The surface this nanobody covers is a patch of β-strands and neighboring loops on a beta/gamma crystallin domain-containing protein from Streptomyces. Aromatic side chains line the strands, and a stretch of loop beside them carries a negative charge.

The target sequence: MTSAALLTSLSLGATSASAINGVDCGPAEFLKLQVHDGAWGFEWCFANAGEYPFATILWATKIETGNNRVQWFGDGRWQPAQPIEKWTTFTWPNYPGGVRIDRIRIL

The starting nanobody: QVQLVESGGGLVRTGGSLRLSCAASGSTSGIIYTKWYRQAPGLQREWIATIAGRADPLYASSVEGRFTGSRENEETVYLYLNNLEPEDTAVYYCEVRVSSLERSYWGQGTQVTVSS

The predicted pose of the binder on its target:
């Protein structure tokens, strides 16, 4: 019987990262995203760094960043180039129906 | 003006499955979302899922991959509980938000007990 020692080679150049996840909306420290699907408006809330893809077509009308620095992916790019800072309410006054949002990112 | 009834709870063994339902009646026009929560004895209520619009449901990390929410119609939502563990033992509640009434409604809860 031969037992091979398990060599765990982890090619990580960074510290461990938490995955972005959904959370209940309530606490102000969470990222809160006001969205709609064309018919229904609702809120999604998130915690922890990472990217969250949306599987359905959504429009964002407001981002409240809480204790997070945030970008959204829309029109083929991450926006804004300088991330939205913590404790910021961000809206699109020229787009009352909001902007397409395909992904949200907490940095 | 809205009554909610959760049902489908019961006693199940570890690894088992249940389907919970949240049925609304009364003035149910304009339901924005249905949320699921659970509360184990001595613990705070835990949010576990939100079902809103046509978007895919959003889940708490503790249940993602094991629980699946779906909307049957405007008044009825299901929560499928799979690969149940003893730590899932709790009373499960739904909350419904109705836009025209600008308030939330809650059901009485349904008990889920998972034996080892």
């Amino acid at each position: 019987m031969t037992s091979a020692a398990l060599l765990t080679s982890l090619s990580l150049g960074a510290t461990s990262a938490s995955a972005i996840n959904g959370v209940d909306c309530g606490p102000a420290e969470f990222l809160k995203l006001q969205v709609h699907d064309g018919a229904w408006g609702f809120e999604w809330c998130f915690a922890n760094a990472g990217e969250y893809p949306f599987a359905t077509i959504l429009w964002a009308t407001k981002i409240e960043t809480g204790n997070n620095r945030v970008q959204w992916f829309g029109d083929g790019r991450w926006q804004p180039a300088q991330p939205i800072e913590k404790w910021t309410t961000f809206t699109w006054p020229n787009y009352p129906g909001g902007v397409r949002i395909d992904r949200i990112r907490i940095l | 003006q809205v009554q909610l009834v959760e049902s489908g709870g019961g006693l199940v063994r570890t690894g088992g499955s249940l389907r919970l339902s949240c049925a609304a009646s009364g003035s149910t026009s304009g339901i924005i979302y249905t949320k699921w929560y659970r509360q184990a004895p001595g613990l705070q209520r835990e949010w576990i899922a939100t079902i809103a619009g046509r978007a895919d449901p959003l889940y708490a990390s503790s249940v993602e991959g094991r629980f699946t929410g779906s909307r049957e119609n405007e008044e009825t939502v299901y929560l499928y509980l799979n690969n149940l563990e003893p730590e899932d033992t709790a009373v499960y509640y739904c909350e419904v938000r109705v836009s025209s009434l600008e308030r939330s409604y809650w059901g009485q809860g349904t008990q889920v007990t998972v034996s080892s």

Residues are numbered sequentially along each chain, not by an antibody scheme. All structures and outcomes here are computed, with binding predicted from a model's score for the interface and never measured. Each variant carries one binder substitution and is compared with the reference, the best design so far.

Problem: In CDR2, Leu58 rests against the target's Gly22, Trp44 and Tyr52. What does L58W do?

Solution: It is expected to hurt. The tryptophan reaches the target's Phe42 and hydrogen-bonds to the backbone of Val23, but leaves Tyr52. The binder's Tyr37, Trp47 and Thr50 each lose a contact, suggesting that the big ring displaces its neighbors.

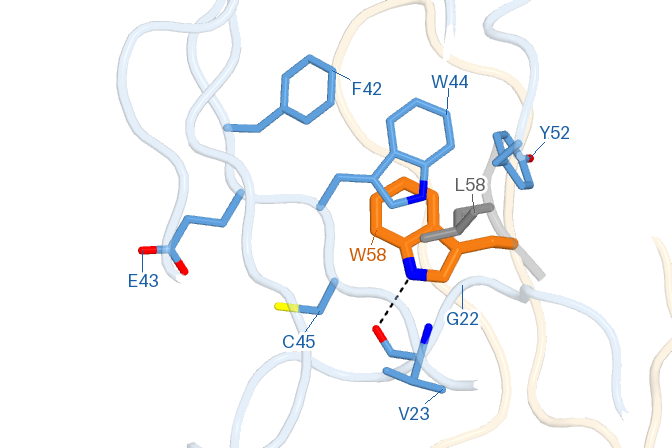
L58W near the target's Gly22, Val23, Phe42 and Trp44, with the old side chain gray, the new one orange and target residues blue. Here and below, any dashes link polar atoms that lie close in one sampled model; some don't hold up in repeat predictions, and the text doesn't count them.

Problem: Lys35 in CDR1 forms a salt bridge with the target's Asp24. How does K35H fare?

Solution: Predicted binding is sharply reduced, and the model cannot place the binder reliably. Histidine is shorter and mostly uncharged at neutral pH, so it probably cannot sustain the bridge.

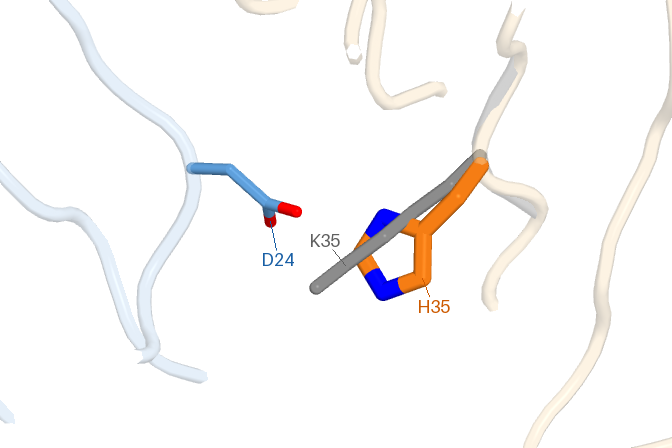
K35H beside the target's Asp24.

Problem: Tyr59 in CDR2 only grazes the target's Gly22. What happens with Y59T?

Solution: The result is a predicted loss. Threonine grazes the same glycine, and the binder's Ser61 gains contact with the target's Asn21, so the contacts do not explain the drop.

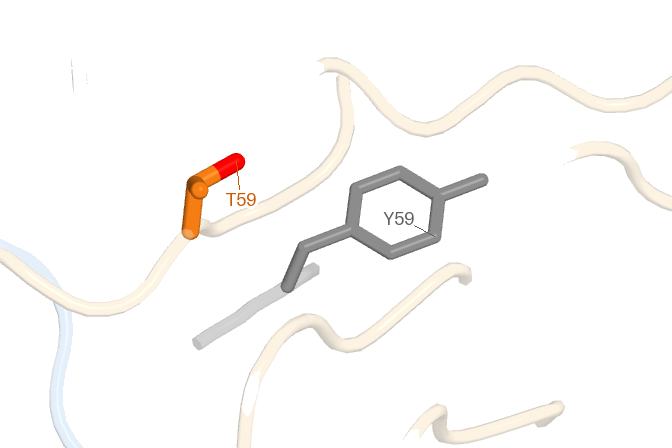
The Y59T site, with no target residue close enough to draw.

Problem: Ala55 in CDR2 sits against the target's Phe42. What comes of A55V?

Solution: This is a predicted gain, and the variant becomes the reference. Valine keeps Phe42 and also reaches the target's Trp44, Thr56 and Leu58, while the binder's Ala52 meets Trp44. The two extra methyl groups likely fill space over a largely nonpolar patch.

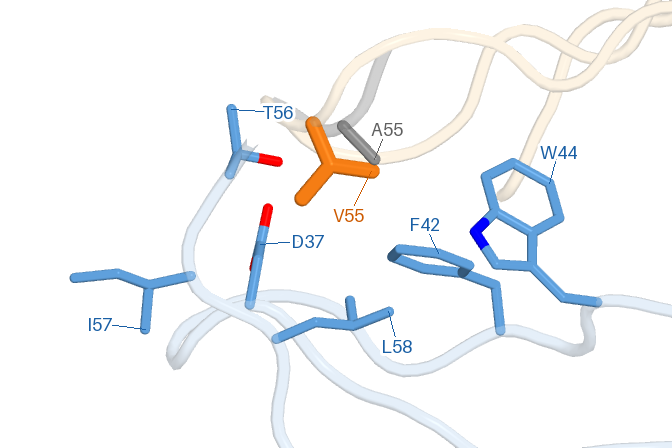
A55V among the target's Phe42, Trp44, Thr56 and Leu58.

Problem: Pro57 in CDR2 brushes the target's Tyr52. What does P57I bring?

Solution: Predicted binding is improved, and P57I joins A55V in the reference. Isoleucine only skims the target's Trp44, but its neighbor Asp56 now lies against the target's Phe42 and, despite the like charge, Asp37. The binder's Arg54 loses a backbone hydrogen bond to Asp37, and Val55 leaves Phe42. Removing proline's backbone constraint may let the loop settle differently.

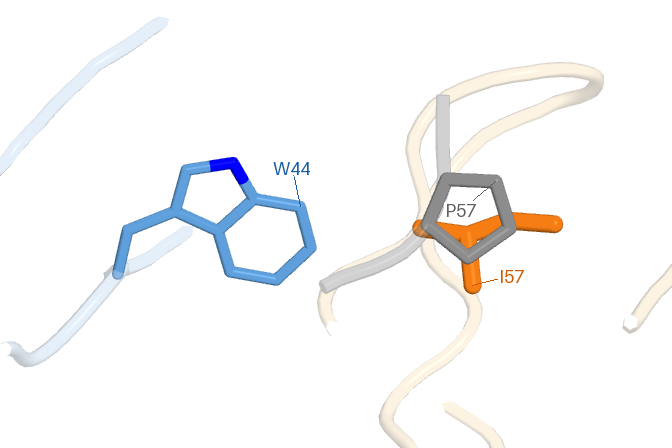
P57I next to the target's Trp44.

Problem: The binder's Leu58 now nestles among the target's Gly22, Trp44, Phe46 and Tyr52. How does L58I compare?

Solution: It is far inferior by the score, and no dependable binding geometry emerges. Isoleucine is as large as leucine but branches nearer the backbone, which suggests that this site is sensitive to shape as well as size.

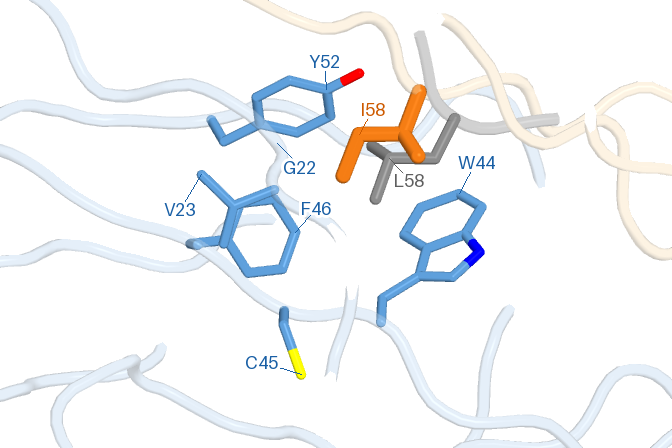
L58I with the target's Gly22, Trp44, Phe46 and Tyr52.

Problem: The binder's Lys35 still pairs with the target's Asp24. What is the effect of K35T?

Solution: A large predicted loss follows, with the binder's placement uncertain. Threonine, like histidine, lacks lysine's reach and dependable positive charge, so the salt bridge again looks like the missing piece.

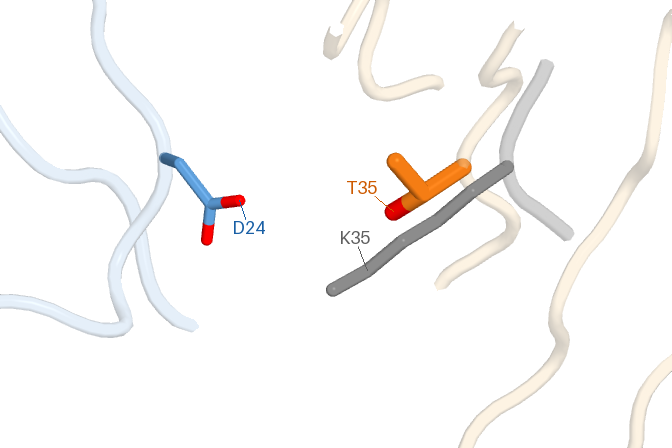
K35T beside the target's Asp24.

Problem: Ile32 in CDR1 now makes only glancing contact with the target's Trp40. What does I32V change?

Solution: It is predicted to weaken binding greatly. Valine makes a backbone hydrogen bond with Trp40, but the binder's Tyr33 comes off the target's Phe42. Isoleucine's extra carbon may help position the loop for that aromatic contact.

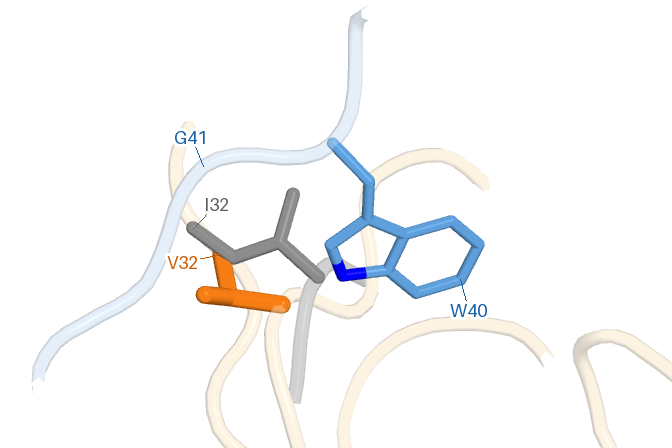
I32V near the target's Trp40 and Gly41.

Problem: The binder's Ile57 skims the target's Trp44. Where does I57E lead?

Solution: It is expected to hurt considerably. Glutamate lightly touches the target's Trp44 and Tyr52, and the binder's Tyr33 again loses Phe42. A carboxylate probably suits these aromatic surroundings poorly, especially with the binder's Asp56 next door.

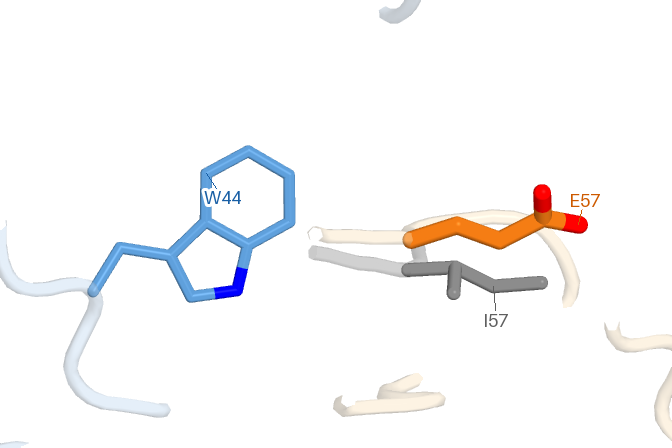
I57E next to the target's Trp44.

Problem: Gly53 in CDR2 has just a faint contact with the target's Trp40. How does G53W turn out?

Solution: Predicted binding is much reduced, and the model settles on no trustworthy complex. Glycine takes little room and allows unusual backbone angles, and tryptophan could be costly on either count.

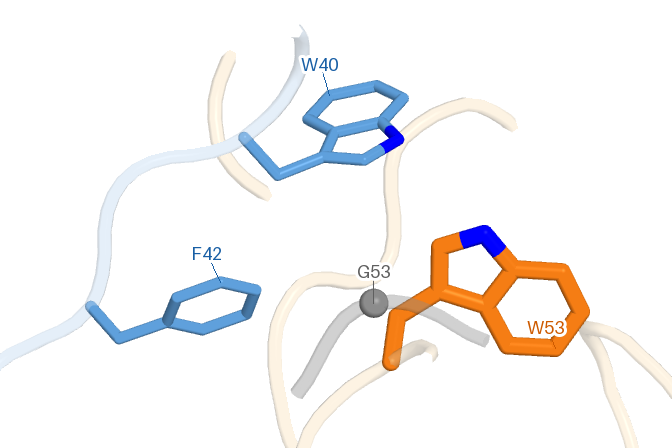
G53W near the target's Trp40 and Phe42.

Problem: Back at the binder's Leu58, which touches the target's Gly22, Trp44, Phe46 and Tyr52, what does L58Y do?

Solution: It is predicted to weaken binding severely, leaving the docking in doubt. With tryptophan and isoleucine also inferior, the site seems fitted to leucine's outline. Size alone cannot be the explanation, since the larger tryptophan costs less than tyrosine.

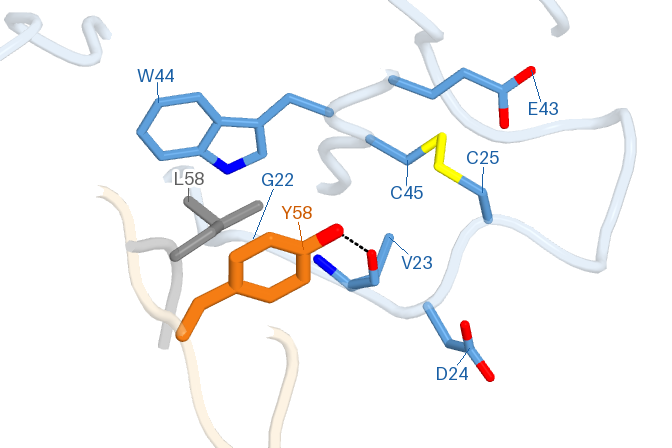
L58Y with the target's Gly22, Val23 and Trp44.

Problem: Asp56 in CDR2 touches the target's Phe42 and Trp44, hydrogen-bonds to its Thr56 and lies against its negatively charged Asp37. How does D56S fare?

Solution: The variant is inferior by the score. Serine removes the like-charge pairing, hydrogen-bonds to both Asp37 and Thr56 and keeps the aromatic contacts, while the binder's Arg54 regains its backbone bond to Asp37. These changes look favorable, so the loss has no clear explanation, though aspartate may fill the site better.

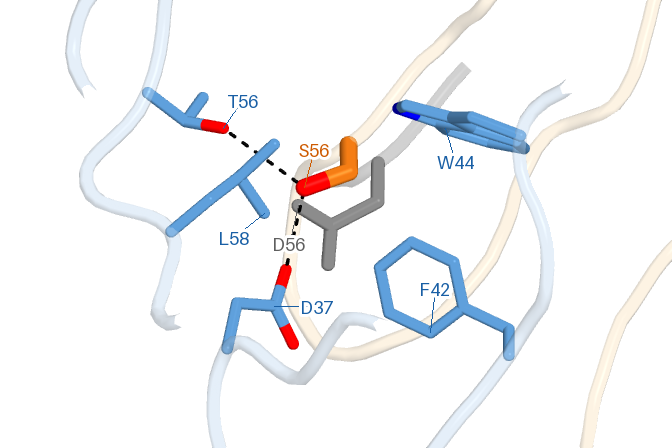
D56S among the target's Asp37, Phe42, Trp44 and Thr56.

Problem: Thr50 in CDR2 lies against the target's Trp44 in the starting design. What results from T50W?

Solution: The predicted loss is large, and the model finds no convincing way to seat the binder. A likely cause is that there is too little room for a ring between the binder and the target's strand.

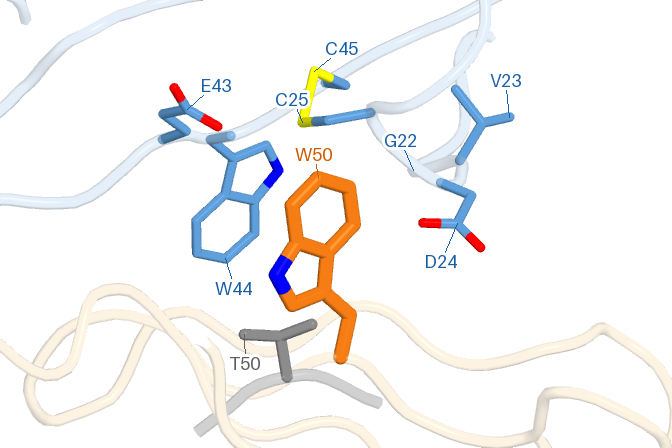
T50W near the target's Val23, Asp24 and Trp44.

Problem: Ile31 in CDR1 makes marginal contact with the target's Trp40. What does I31R do?

Solution: It is expected to help, and the reference now carries I31R+A55V+P57I. Arginine lies along the target's Ala39 and Trp40 and hydrogen-bonds to the Ala39 backbone. The binder's Tyr33 also gains contact with Trp40 and a hydrogen bond to the backbone of the target's Gly41. Arginine's long stem and polar tip plausibly suit an edge that offers both a ring and exposed backbone.

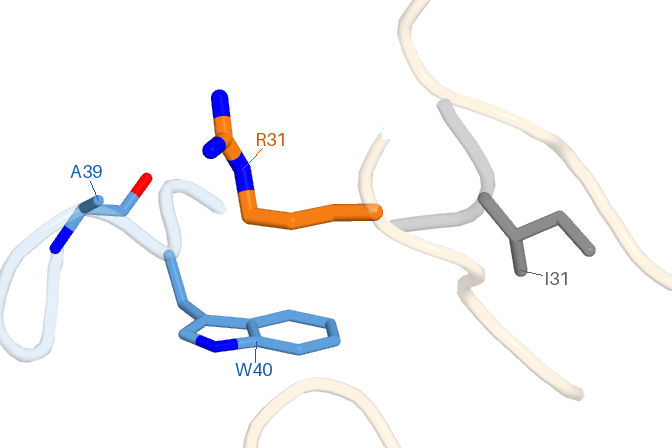
I31R beside the target's Ala39 and Trp40.

Problem: In this reference, the binder's Thr50 has no consistent contact with the target. What happens with T50H?

Solution: Predicted binding is greatly reduced, even though histidine reaches the target's Trp44. As with tryptophan, a ring here may crowd the interface and cost more than its contact is worth.

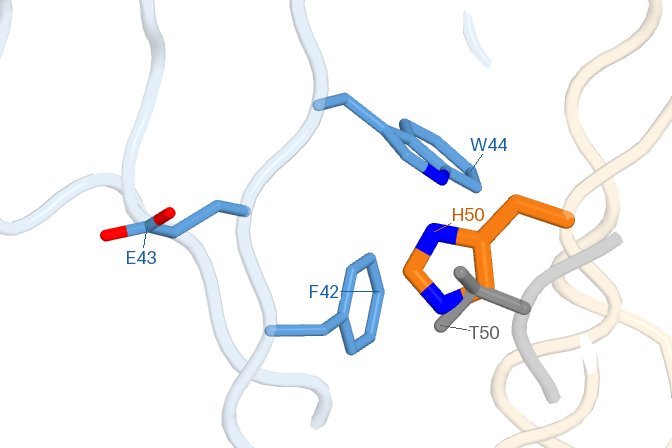
T50H near the target's Phe42, Glu43 and Trp44.

Problem: The binder's Asp56 still touches the target's Asp37, Phe42 and Trp44 and hydrogen-bonds to its Thr56. What about D56A?

Solution: This one is far inferior by the score. Alanine keeps only the two aromatic contacts, and elsewhere the binder's Tyr33 leaves the target's Trp40 and Ser61 leaves its Asn21. Serine retains the bond to Thr56 and costs less, which suggests that hydrogen bonding matters more here than relieving the like charge.

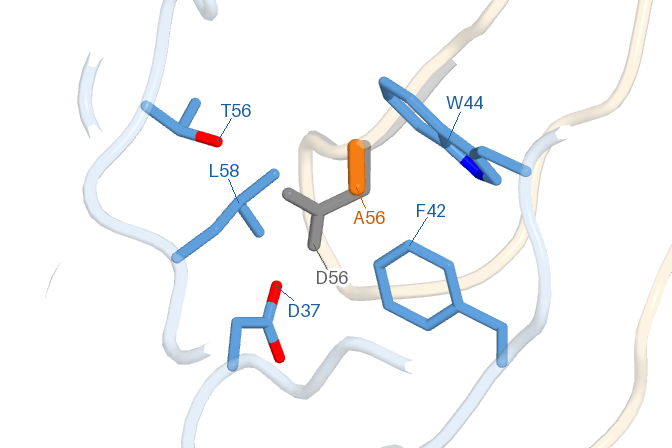
D56A among the target's Asp37, Phe42, Trp44 and Thr56.

Problem: Thr34 in CDR1 makes no lasting contact with the target. How does T34F compare?

Solution: It is predicted to weaken binding. Phenylalanine makes no lasting contact either, but the binder's Arg31 no longer lies against the target's Ala39, and Tyr33 loses both Trp40 and its bond to Gly41. The added bulk probably shifts CDR1 from within.

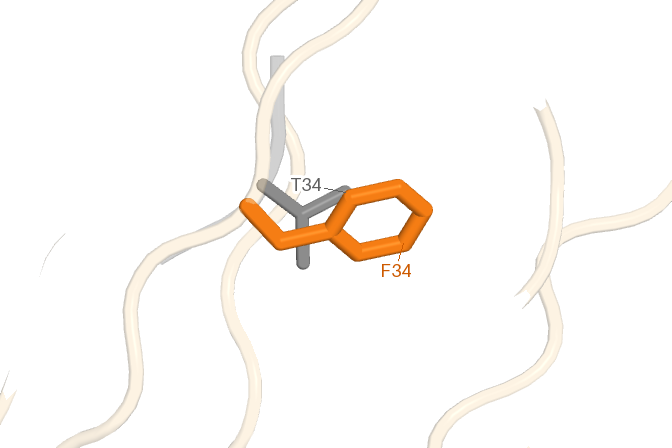
The T34F site, with no target residue close enough to draw.

Problem: The binder's Tyr59 continues to graze the target's Gly22. What does Y59I do?

Solution: The outcome is a steep predicted loss. Isoleucine holds no steady contact, while the target's Trp40 loses the binder's Tyr33 and meets its Glu74. Such distant changes hint at a shift in how the binder sits.

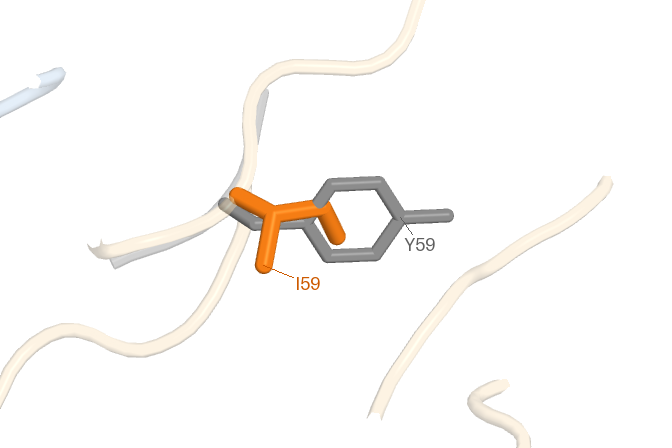
The Y59I site, with no target residue close enough to draw.

Problem: Y59F removes only the hydroxyl from that same binder tyrosine, which brushes the target's Gly22. What is its effect?

Solution: It is expected to hurt substantially. Phenylalanine still brushes Gly22, but the binder's Tyr33 parts from the target's Trp40, and Asp56 from its Asp37. The hydroxyl may support the binder's own structure. That would fit the smaller loss with threonine, which also has one, but the target contacts cannot confirm it.

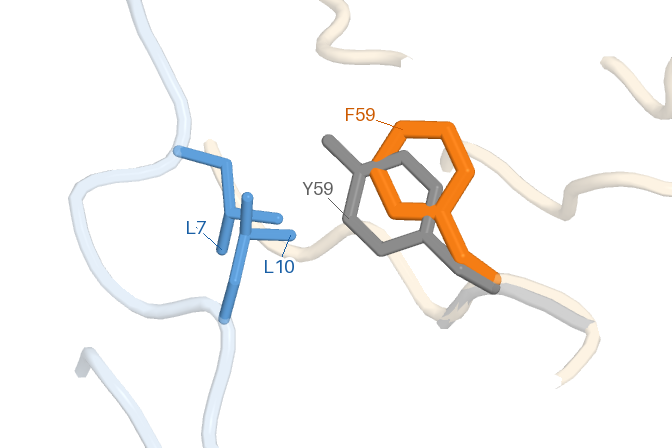
Y59F with the target's Leu7 and Leu10.

The best design overall is I31R+A55V+P57I. It is far superior to the start by the score, and its interface is modelled with confidence.

The final sequence: QVQLVESGGGLVRTGGSLRLSCAASGSTSGRIYTKWYRQAPGLQREWIATIAGRVDILYASSVEGRFTGSRENEETVYLYLNNLEPEDTAVYYCEVRVSSLERSYWGQGTQVTVSS

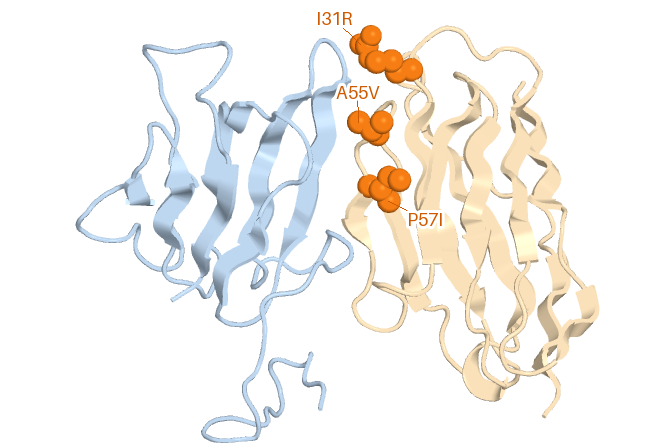
The final complex, with the target pale blue, the binder pale orange and the side chains of I31R+A55V+P57I as orange spheres.

The predictions favor a binder that covers this target's aromatic strands closely and makes polar contacts on either side. At the target's Asp24, they favor a long, positive side chain, the binder's Lys35, accompanied by a hydrogen bond from Tyr37, while Trp47 covers the target's Gly22 to Asp24. On the other side, the binder's Arg31 and Tyr33 lie against the target's Trp40 and hydrogen-bond to the nearby backbone, with Tyr33 also reaching Phe42.

In CDR2, the favored residues are leucine at 58, fitted against the target's Gly22, Trp44, Phe46 and Tyr52, and modest nonpolar ones at 55 and 57, valine and isoleucine. Position 56 does best with aspartate, which hydrogen-bonds to the target's Thr56 and is preferred to serine or alanine despite the nearby Asp37.

The predictions argue against rings at binder positions 34, 50, 53 and 58, glutamate at 57, and giving up the charge at 35. They also favor leaving the binder's Ile32 and Tyr59 alone: both hardly touch the target in the improved designs, yet even conservative substitutions there bring large predicted losses.